The target was an excisionase-family DNA-binding domain-containing protein from Brevibacterium, or possibly one domain of it.

Target sequence: MSDSPMRPRAYSTTDAAKYLGISRHTLEAWRVQGRGPAYRRLGTGHAARAMYLVEDLDSWIDSLETVGGGR

Starting nanobody (VHH): QVQLQESGGGLVQPGGSLRLSCAASGRTVSGLGMSWFRQAPGKEREFVAVANAGGGSTFYADSVQGRFTVSRDDAKNTVYLQMNSLKPEDTAVYYCAIIDIDSSGRVYIYWGQGTQVTVSA

Predicted complex (target, then binder):
């Protein structure tokens, strides 16, 4: 059995916002407000960077309230 | 308030091409990202691609990078997905989606009804 490196893809705030189809400013504001997708901090202090795992982005999308759409 | 309608699906041989369209109605969506997702039988829905707003960037899942191209025509309130070099693994119902934020700050996702893409010999 290979332990294939099933590494979670991780995106910067800029790329996560692109992935979600929203502005970077919106995603940054959500972090300050304590809402939006889960993220991780990489580093310490004010140099820490938010990183978003694809799994967490997808889970958040799946949690959103659907309006209209498929029948 | 936004209604999304996909079209352009069909049966195609491996290596073939299809172009999907998603027309939005109810309001102008030029300020919103327009995304494609797909769901194969027995599998979870997965992200495919997004065309971001305002001349923004495109972004693709690894499995389709280099083969699929997303574009938008804001004058027609429409997003497109050009699918080239199709593989049997691309067989799925393809959904258009928009993440939107209402005036109260609540976040919603609008889904289309889906269009079937089948890739088989």
């Amino acid at each position: 059995m290979s332990d294939s490196p099933m590494r979670p893809r991780a995106y910067s705030t800029t790329d996560a916002a692109k992935y979600l189809g929203i502005s970077r400013h919106t995603l940054e504001a959500w972090r300050v407000q304590g809402r939006g997708p889960a993220y991780r901090r990489l580093g310490t202090g004010h140099a820490a960077r938010a990183m978003y795992l694809v799994e967490d982005l997808d889970s958040w999308i799946d949690s959103l309230e659907t309006v209209g759409g498929g029948r | 308030q936004v209604q999304l309608q996909e079209s352009g699906g069909g049966l195609v041989q491996p290596g073939g091409s299809l172009r999907l369209s998603c027309a939005a109605s109810g309001r102008t969506v030029s300020g919103l990202g327009m995304s494609w997702f797909r769901q194969a039988p027995g599998k979870e829905r997965e992200f495919v691609a997004v065309a971001n707003a305002g001349g923004g960037s495109t972004f693709y899942a690894d499995s389709v990078q280099g083969r699929f191209t997303v574009s938008r025509d804001d004058a027609k309130n429409t997003v497109y997905l050009q699918m080239n070099s199709l593989k049997p693994e691309d067989t799925a119902v393809y959904y258009c989606a928009i993440i939107d934020i209402d005036s109260s700050g609540r976040v919603y996702i609008y889904w289309g009804q889906g269009t079937q893409v089948t890739v088989s010999a």

The site on the target combined helical residues, including Lys18, Tyr19, Leu20, Trp30, Trp60 and Ile61, with loop residues such as Gly21 and a tail running from Leu64 to Arg71. The nanobody met it through all three CDR loops and part of its framework. All structures here were predicted, and the binding outcomes were computed from those structures, not measured.

Each design made substitutions in the incumbent, the best binder up to that point. Substituted residues belong to the binder, and the partners they touch belong to the target. Numbering is sequential along each chain and follows no antibody scheme.

## Design 1: Ile99→Val

In the starting nanobody, Ile99 of CDR3 rested against target Leu20 and Leu64. The predicted outcome for Ile99→Val, compared with that incumbent, was a loss. Valine touched Ile22 instead, and binder Tyr108 lost contact with Val67. One carbon shorter, valine probably could not fill the space between the leucines.

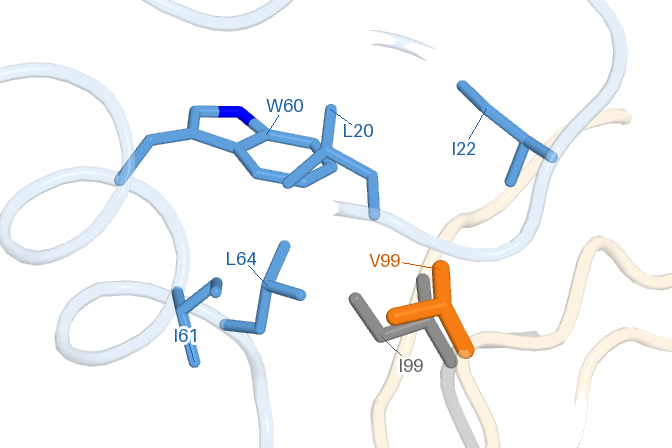
Ile99→Val, with the old side chain in gray, the new one in orange, and target Leu20, Ile22, Trp60, Ile61 and Leu64 in blue. Only one of the repeated predictions is pictured each time, with dashes for its possible hydrogen bonds; some don't hold up in repeat predictions, and the text doesn't count them.

## Design 2: Leu32→Asn/Tyr110→Val

Leu32 in CDR1 had no consistent partner, while Tyr110 in CDR3 lay against target Val67. For this variant, predicted affinity rose, and it became the incumbent. Asn32 only grazed Gly21, as Val110 did Val67, but binder Arg45, Tyr95 and Ile99 gained contacts with Arg71, Gly70 and Trp60, respectively. The benefit may have come from a shift in seating, and neither substitution could be credited alone.

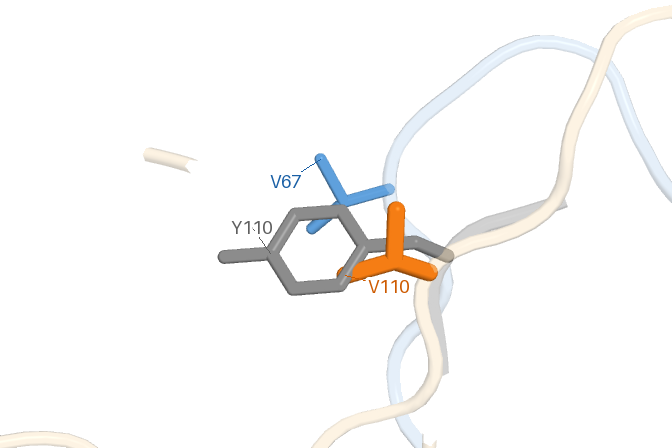
Tyr110→Val beside target Val67.

## Design 3: Ile99→Leu/Val107→Trp

Ile99 now touched target Leu20, Ile22, Trp60 and Leu64, and Val107, also in CDR3, sat against Trp30, Trp60 and Leu64. Carrying both substitutions, the binder was predicted to be far weaker than the incumbent. Leu99 kept only Ile22 and Trp60, while Trp107 lay against Ile22, Thr26 and Trp30. Neither reached Leu64, and binder Ile101 lost Trp30. The bulky indole, leucine's different branching, or both may have disrupted a closely fitted hydrophobic cluster.

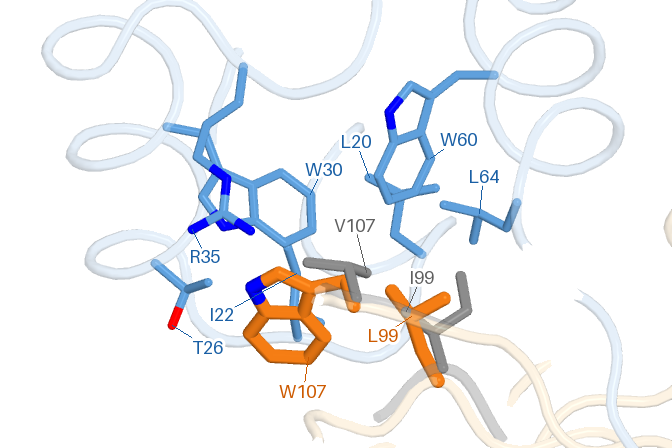
Ile99→Leu/Val107→Trp among target Leu20, Ile22, Thr26, Trp30, Trp60 and Leu64.

## Design 4: Gly105→Lys/Tyr108→Gly

In CDR3, the backbone of Gly105 hydrogen-bonded to target Arg35, and Tyr108 leaned on Glu65 and Val67. With this pair tried, modelled binding held steady, and the incumbent stayed. Lys105 kept the backbone bond, whereas Gly108 merely brushed the tail. Binder Val110 settled onto Val67 as some framework contacts disappeared. The ring at 108 appeared dispensable, unless lysine offset its loss.

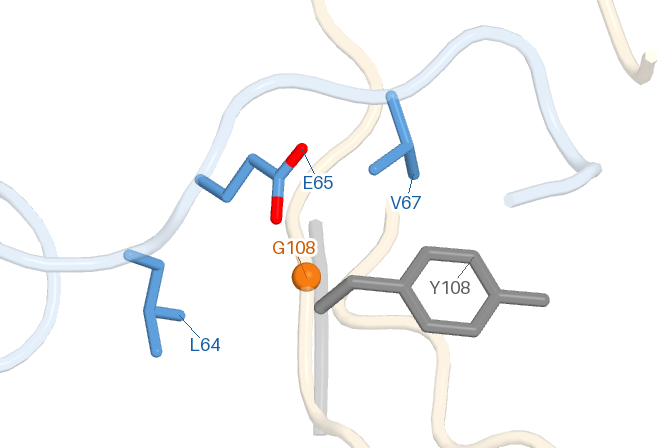
Tyr108→Gly near target Leu64, Glu65 and Val67.

## Design 5: Asn52→Leu

Asn52 in CDR2 formed a hydrogen bond to the backbone of target Lys18. The computed binding outcome for Asn52→Leu was a gain, and this design became the incumbent. Leucine nestled against Lys18 and Gly21, although binder Ser57, Arg45 and Tyr95 lost packing contacts. Lysine has a long nonpolar stem, and covering that area plausibly paid better than a hydrogen bond for which water could compete.

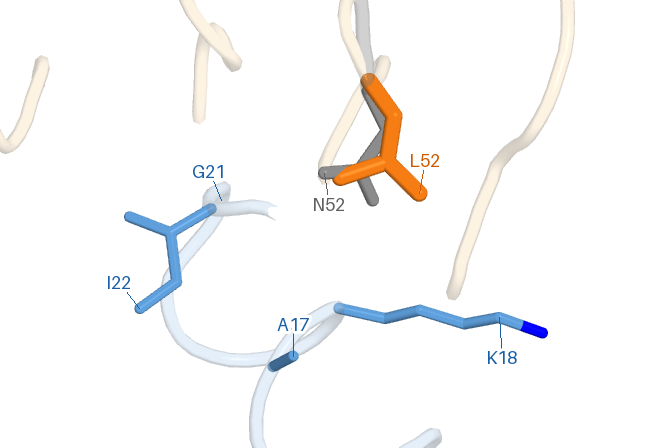
Asn52→Leu beside target Ala17, Lys18, Gly21 and Ile22.

## Design 6: Arg106→Lys

Arg106 in CDR3 made a salt bridge with target Glu65. For the lysine variant, predicted affinity stayed level, and the incumbent was retained. Lys106 preserved the bridge and also lay against Glu65, suggesting that either positive side chain could serve.

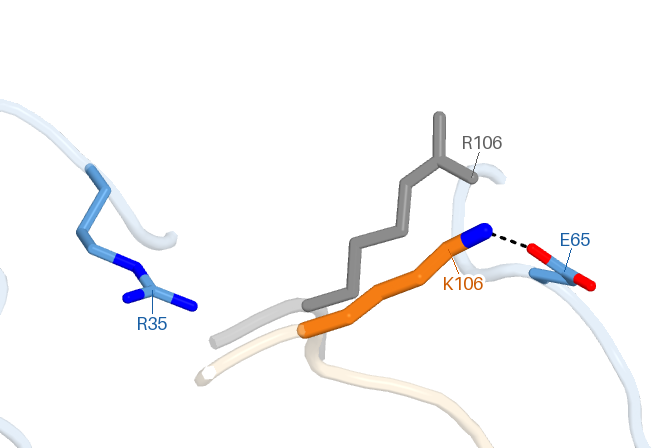
Arg106→Lys with target Arg35 and Glu65.

## Design 7: Phe59→Gln

Phe59 in CDR2 sat among target Tyr11, Asp15, Lys18 and Tyr19. Carrying Phe59→Gln, the nanobody was expected to bind far more weakly than the incumbent. Glutamine made only glancing contact with the same residues. A flexible polar amide was probably a poor replacement for a broad, flat ring against the tyrosines and the lysine stem.

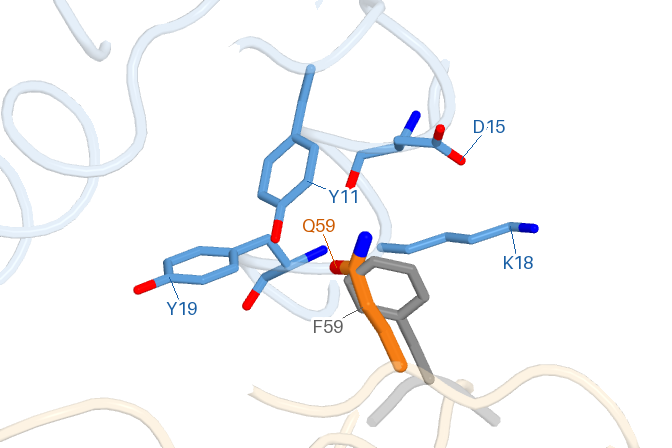
Phe59→Gln among target Tyr11, Asp15, Lys18 and Tyr19.

## Design 8: Phe59→Met/Ile99→Trp

Phe59 occupied that tyrosine-lined patch, while Ile99 contacted target Leu20, Trp60 and Leu64. When both were replaced, modelled binding dropped steeply. The binder could not be placed reliably, so no new contacts could be read. Tryptophan may have overfilled the space at 99 while methionine gave up the ring at 59, but their effects could not be separated.

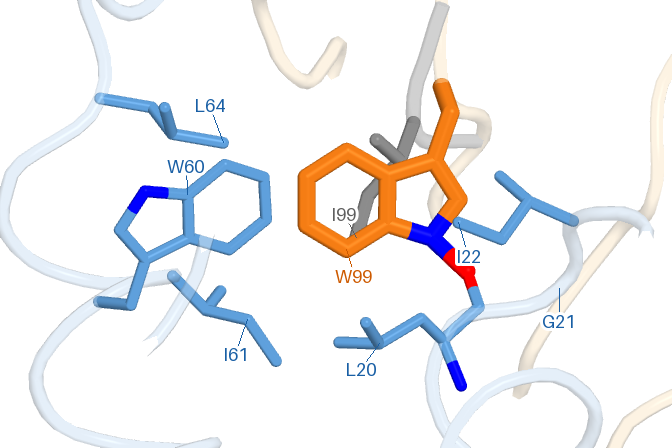
Ile99→Trp with target Leu20, Ile22, Trp60, Ile61 and Leu64.

## Design 9: Ser57→Asp/Phe59→Ser

Ser57 in CDR2 only skimmed target Lys18, part of the patch that Phe59 covered. Against the incumbent, the predicted outcome for this pair was a large loss. Asp57 still only skimmed Lys18 despite their opposite charges, and Ser59 found no lasting partner. Given design 7, removal of the phenyl ring was the likelier cause.

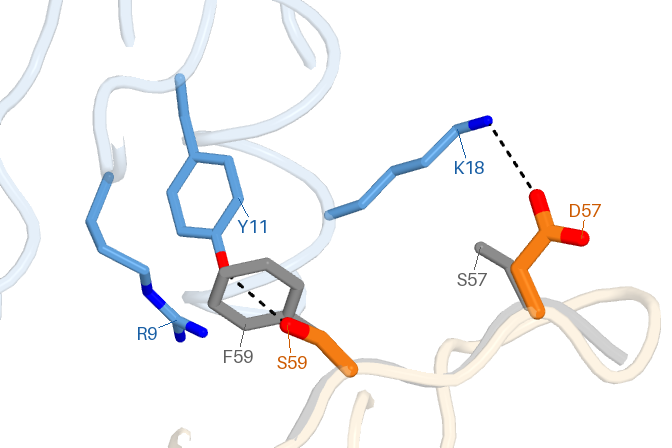
Ser57→Asp/Phe59→Ser near target Arg9, Tyr11 and Lys18, with the old binder laid onto the new pose.

## Design 10: Arg106→Ser/Ile109→Val

Arg106 paired with target Glu65. Ile109, also in CDR3, touched Leu64 and bonded backbone to backbone with Glu65 and Val67. For this variant, computed affinity stayed level, leaving the incumbent in place. Ser106 lost contact with the target, while Val109 kept the backbone bonds and touched both Leu64 and Thr66. The salt bridge seemed to contribute little, though valine could have compensated.

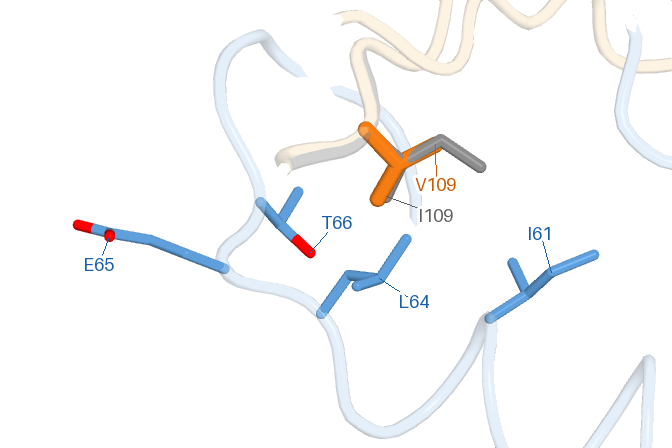
Ile109→Val beside target Ile61, Leu64, Glu65 and Thr66.

## Design 11: Ile99→Tyr/Val107→Gln

Ile99 and Val107 shared target Trp60 and Leu64, and also reached Leu20 and Trp30, respectively. Carrying tyrosine and glutamine there, the binder was predicted to be much weaker than the incumbent. No dependable arrangement of the complex emerged. Larger, more polar side chains presumably fitted the hydrophobic cluster poorly, although either might have been responsible.

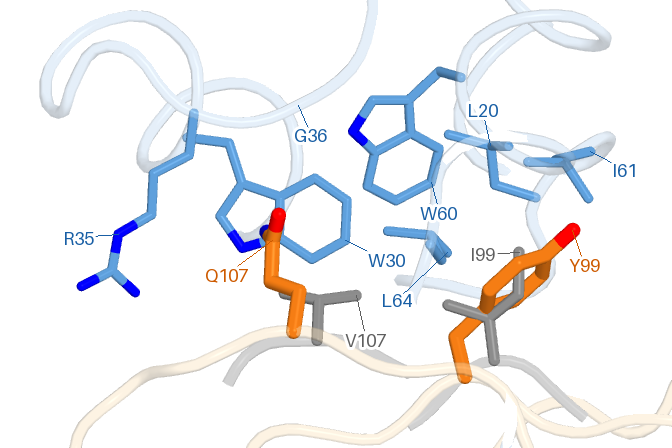
Ile99→Tyr/Val107→Gln with target Leu20, Trp30, Trp60, Ile61 and Leu64.

## Design 12: Tyr108→Arg/Val110→Tyr

Tyr108 lay along target Glu65 and Val67, and Val110 scarcely reached Val67. With these substitutions tried, modelled binding rose, giving a new incumbent. Arg108 kept the same partners, the restored Tyr110 rested on Val67 again, and binder Ile109 added Thr66. Positive charge near Glu65 and fuller coverage of Val67 were both plausible reasons, but Arg108 showed no salt bridge and neither substitution was tested alone.

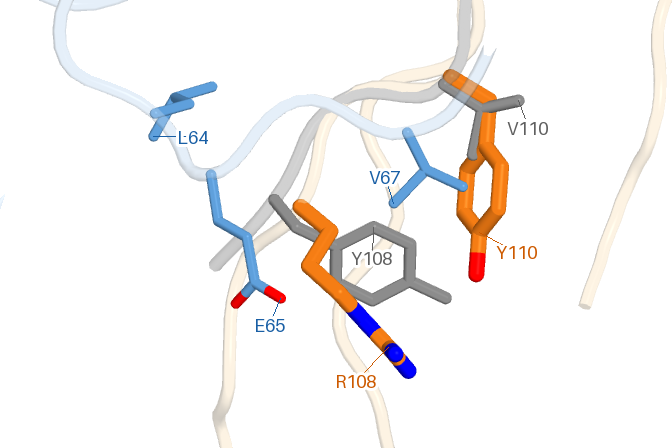
Tyr108→Arg/Val110→Tyr along target Leu64, Glu65 and Val67.

## Design 13: Arg106→Gly/Arg108→Tyr

Both arginines met target Glu65, Arg106 through its salt bridge and Arg108 through packing that extended to Val67. The predicted binding outcome for replacing them was a loss. Gly106 had no stable contact, while Tyr108 retained Glu65 and Val67. Since design 10 had tolerated losing the bridge, the cost may have come from glycine's flexibility or from giving up Arg108.

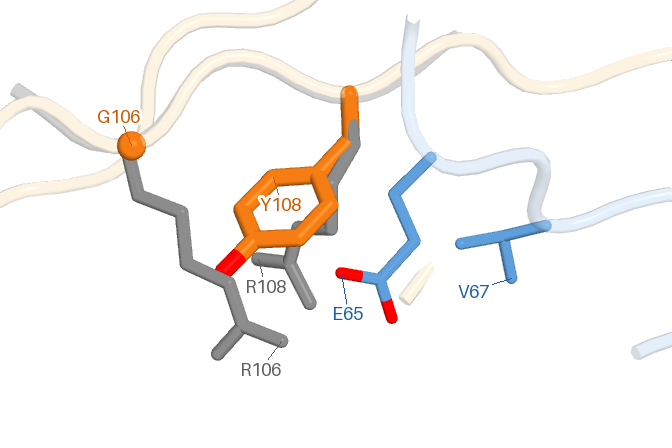
Arg106→Gly/Arg108→Tyr beside target Glu65 and Val67.

## Design 14: Gly33→Asn

Gly33 in CDR1 shared a backbone-to-backbone hydrogen bond with target Gly21. For the Gly33→Asn variant, predicted affinity fell far below the incumbent's. Asn33 touched Gly21 and bonded to its backbone, but the original main-chain pairing was gone, and binder Leu52 lost both Lys18 and Gly21. The added side chain probably acted as a wedge where glycine had allowed a close approach.

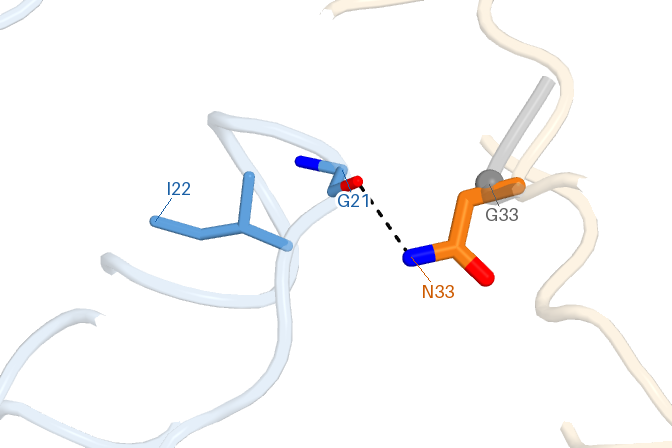
Gly33→Asn next to target Gly21 and Ile22.

## Design 15: Phe59→Gln/Ile101→Val

Phe59 still covered target Tyr11, Asp15, Lys18 and Tyr19, and Ile101 in CDR3 touched Trp30. Carrying this pair, the binder was expected to be far weaker than the incumbent. Val101 retained Trp30, while Gln59 touched Lys18 and hydrogen-bonded to the Tyr19 backbone. That bond apparently could not repay the lost aromatic packing, consistent with glutamine's effect alone in design 7.

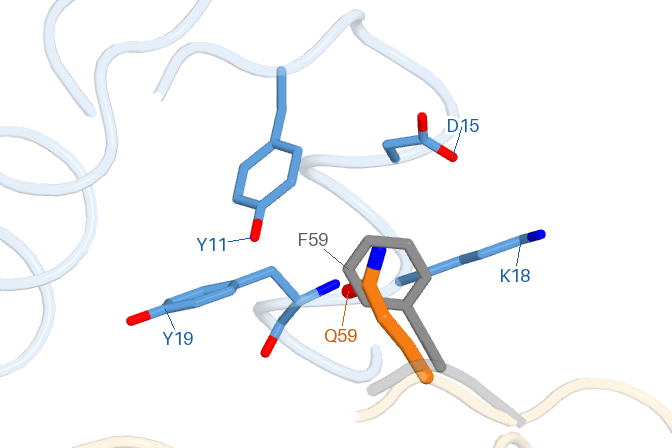
Phe59→Gln with target Tyr11, Asp15, Lys18 and Tyr19.

## Design 16: Ile109→Ala

The side chain of Ile109 touched target Leu64 and Thr66, and its backbone paired with Glu65 and Val67. With alanine tried, modelled binding held steady, and the incumbent stayed. Ala109 gave up Thr66 but kept Leu64 and the hydrogen bonds. As the earlier valine had also suggested, this position seemed to work mainly through its backbone.

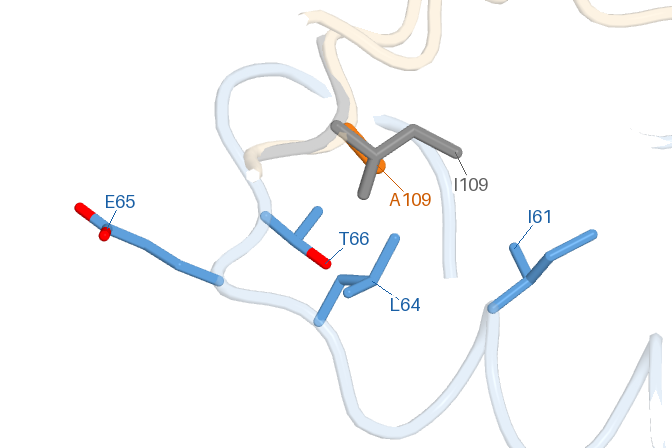
Ile109→Ala near target Ile61, Leu64, Glu65 and Thr66.

## Design 17: Gly105→Thr

Gly105 engaged target Arg35 through a backbone hydrogen bond. Relative to the incumbent, the computed outcome for Gly105→Thr was a loss. The bond survived and binder Ile101 gained Ile22, but Arg106 lost its salt bridge to Glu65. Lysine had been tolerated at 105 in design 4, so threonine's branching near the backbone, more than its size, may have strained the loop. The missing bridge alone was a doubtful explanation, given design 10.

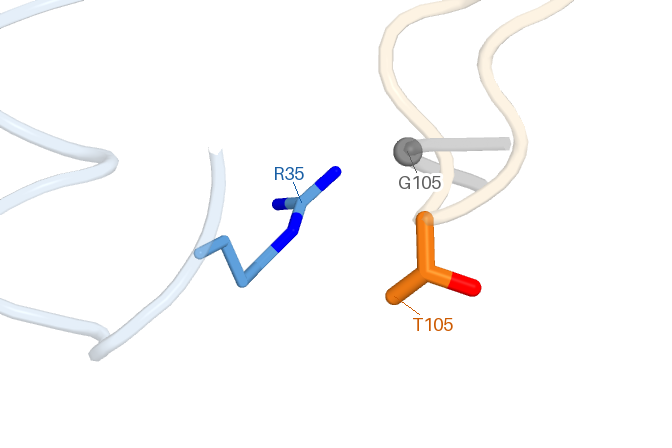
Gly105→Thr beside target Arg35.

## The final design and what the target favored

The best design was design 12, which carried Leu32→Asn/Asn52→Leu/Tyr108→Arg relative to the start, with position 110 back at tyrosine. It was predicted to bind far better than the starting nanobody, and its interface was modelled with confidence.

Final sequence: QVQLQESGGGLVQPGGSLRLSCAASGRTVSGNGMSWFRQAPGKEREFVAVALAGGGSTFYADSVQGRFTVSRDDAKNTVYLQMNSLKPEDTAVYYCAIIDIDSSGRVRIYWGQGTQVTVSA

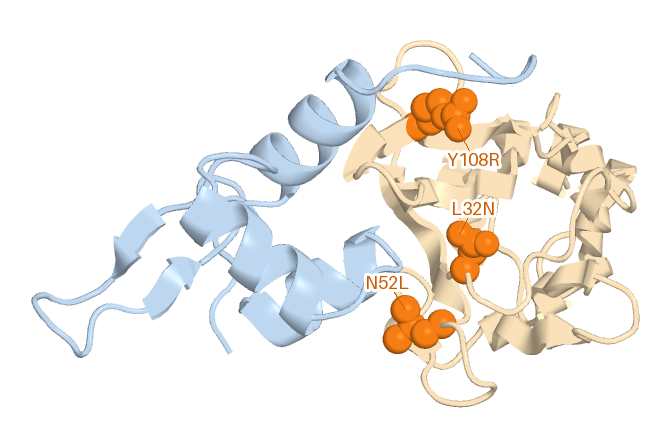
The whole final complex, with the target in pale blue, the binder in pale orange, and side chains that differ from the start as orange spheres.

Around target Lys18, Tyr19 and Gly21, the predictions favored a binder with a phenyl ring at 59, a nonpolar leucine at 52 and glycine at 33. Against the hydrophobic patch of Leu20, Trp30, Trp60 and Leu64, they favored keeping the compact, branched Ile99 and Val107, although 107 was never varied alone. Binder framework residues Phe37, Phe47 and Asp62 met target Ile61, Tyr19 and Arg9, respectively, but went untested.

Along the target's tail, the favored design relied on backbone pairing through binder residues 109, 111 and 112, and nearby side chains had more freedom: 109 accepted valine or alanine, and 106 accepted lysine. Arg108 with Tyr110 was the preferred combination there, while Asn32 in CDR1 was carried forward without evidence of its own contribution.

The predictions argued against removing the ring at 59, adding a side chain such as asparagine at 33, shrinking or enlarging Ile99, crowding 107 with bulky or polar groups, and placing a branched threonine at 105.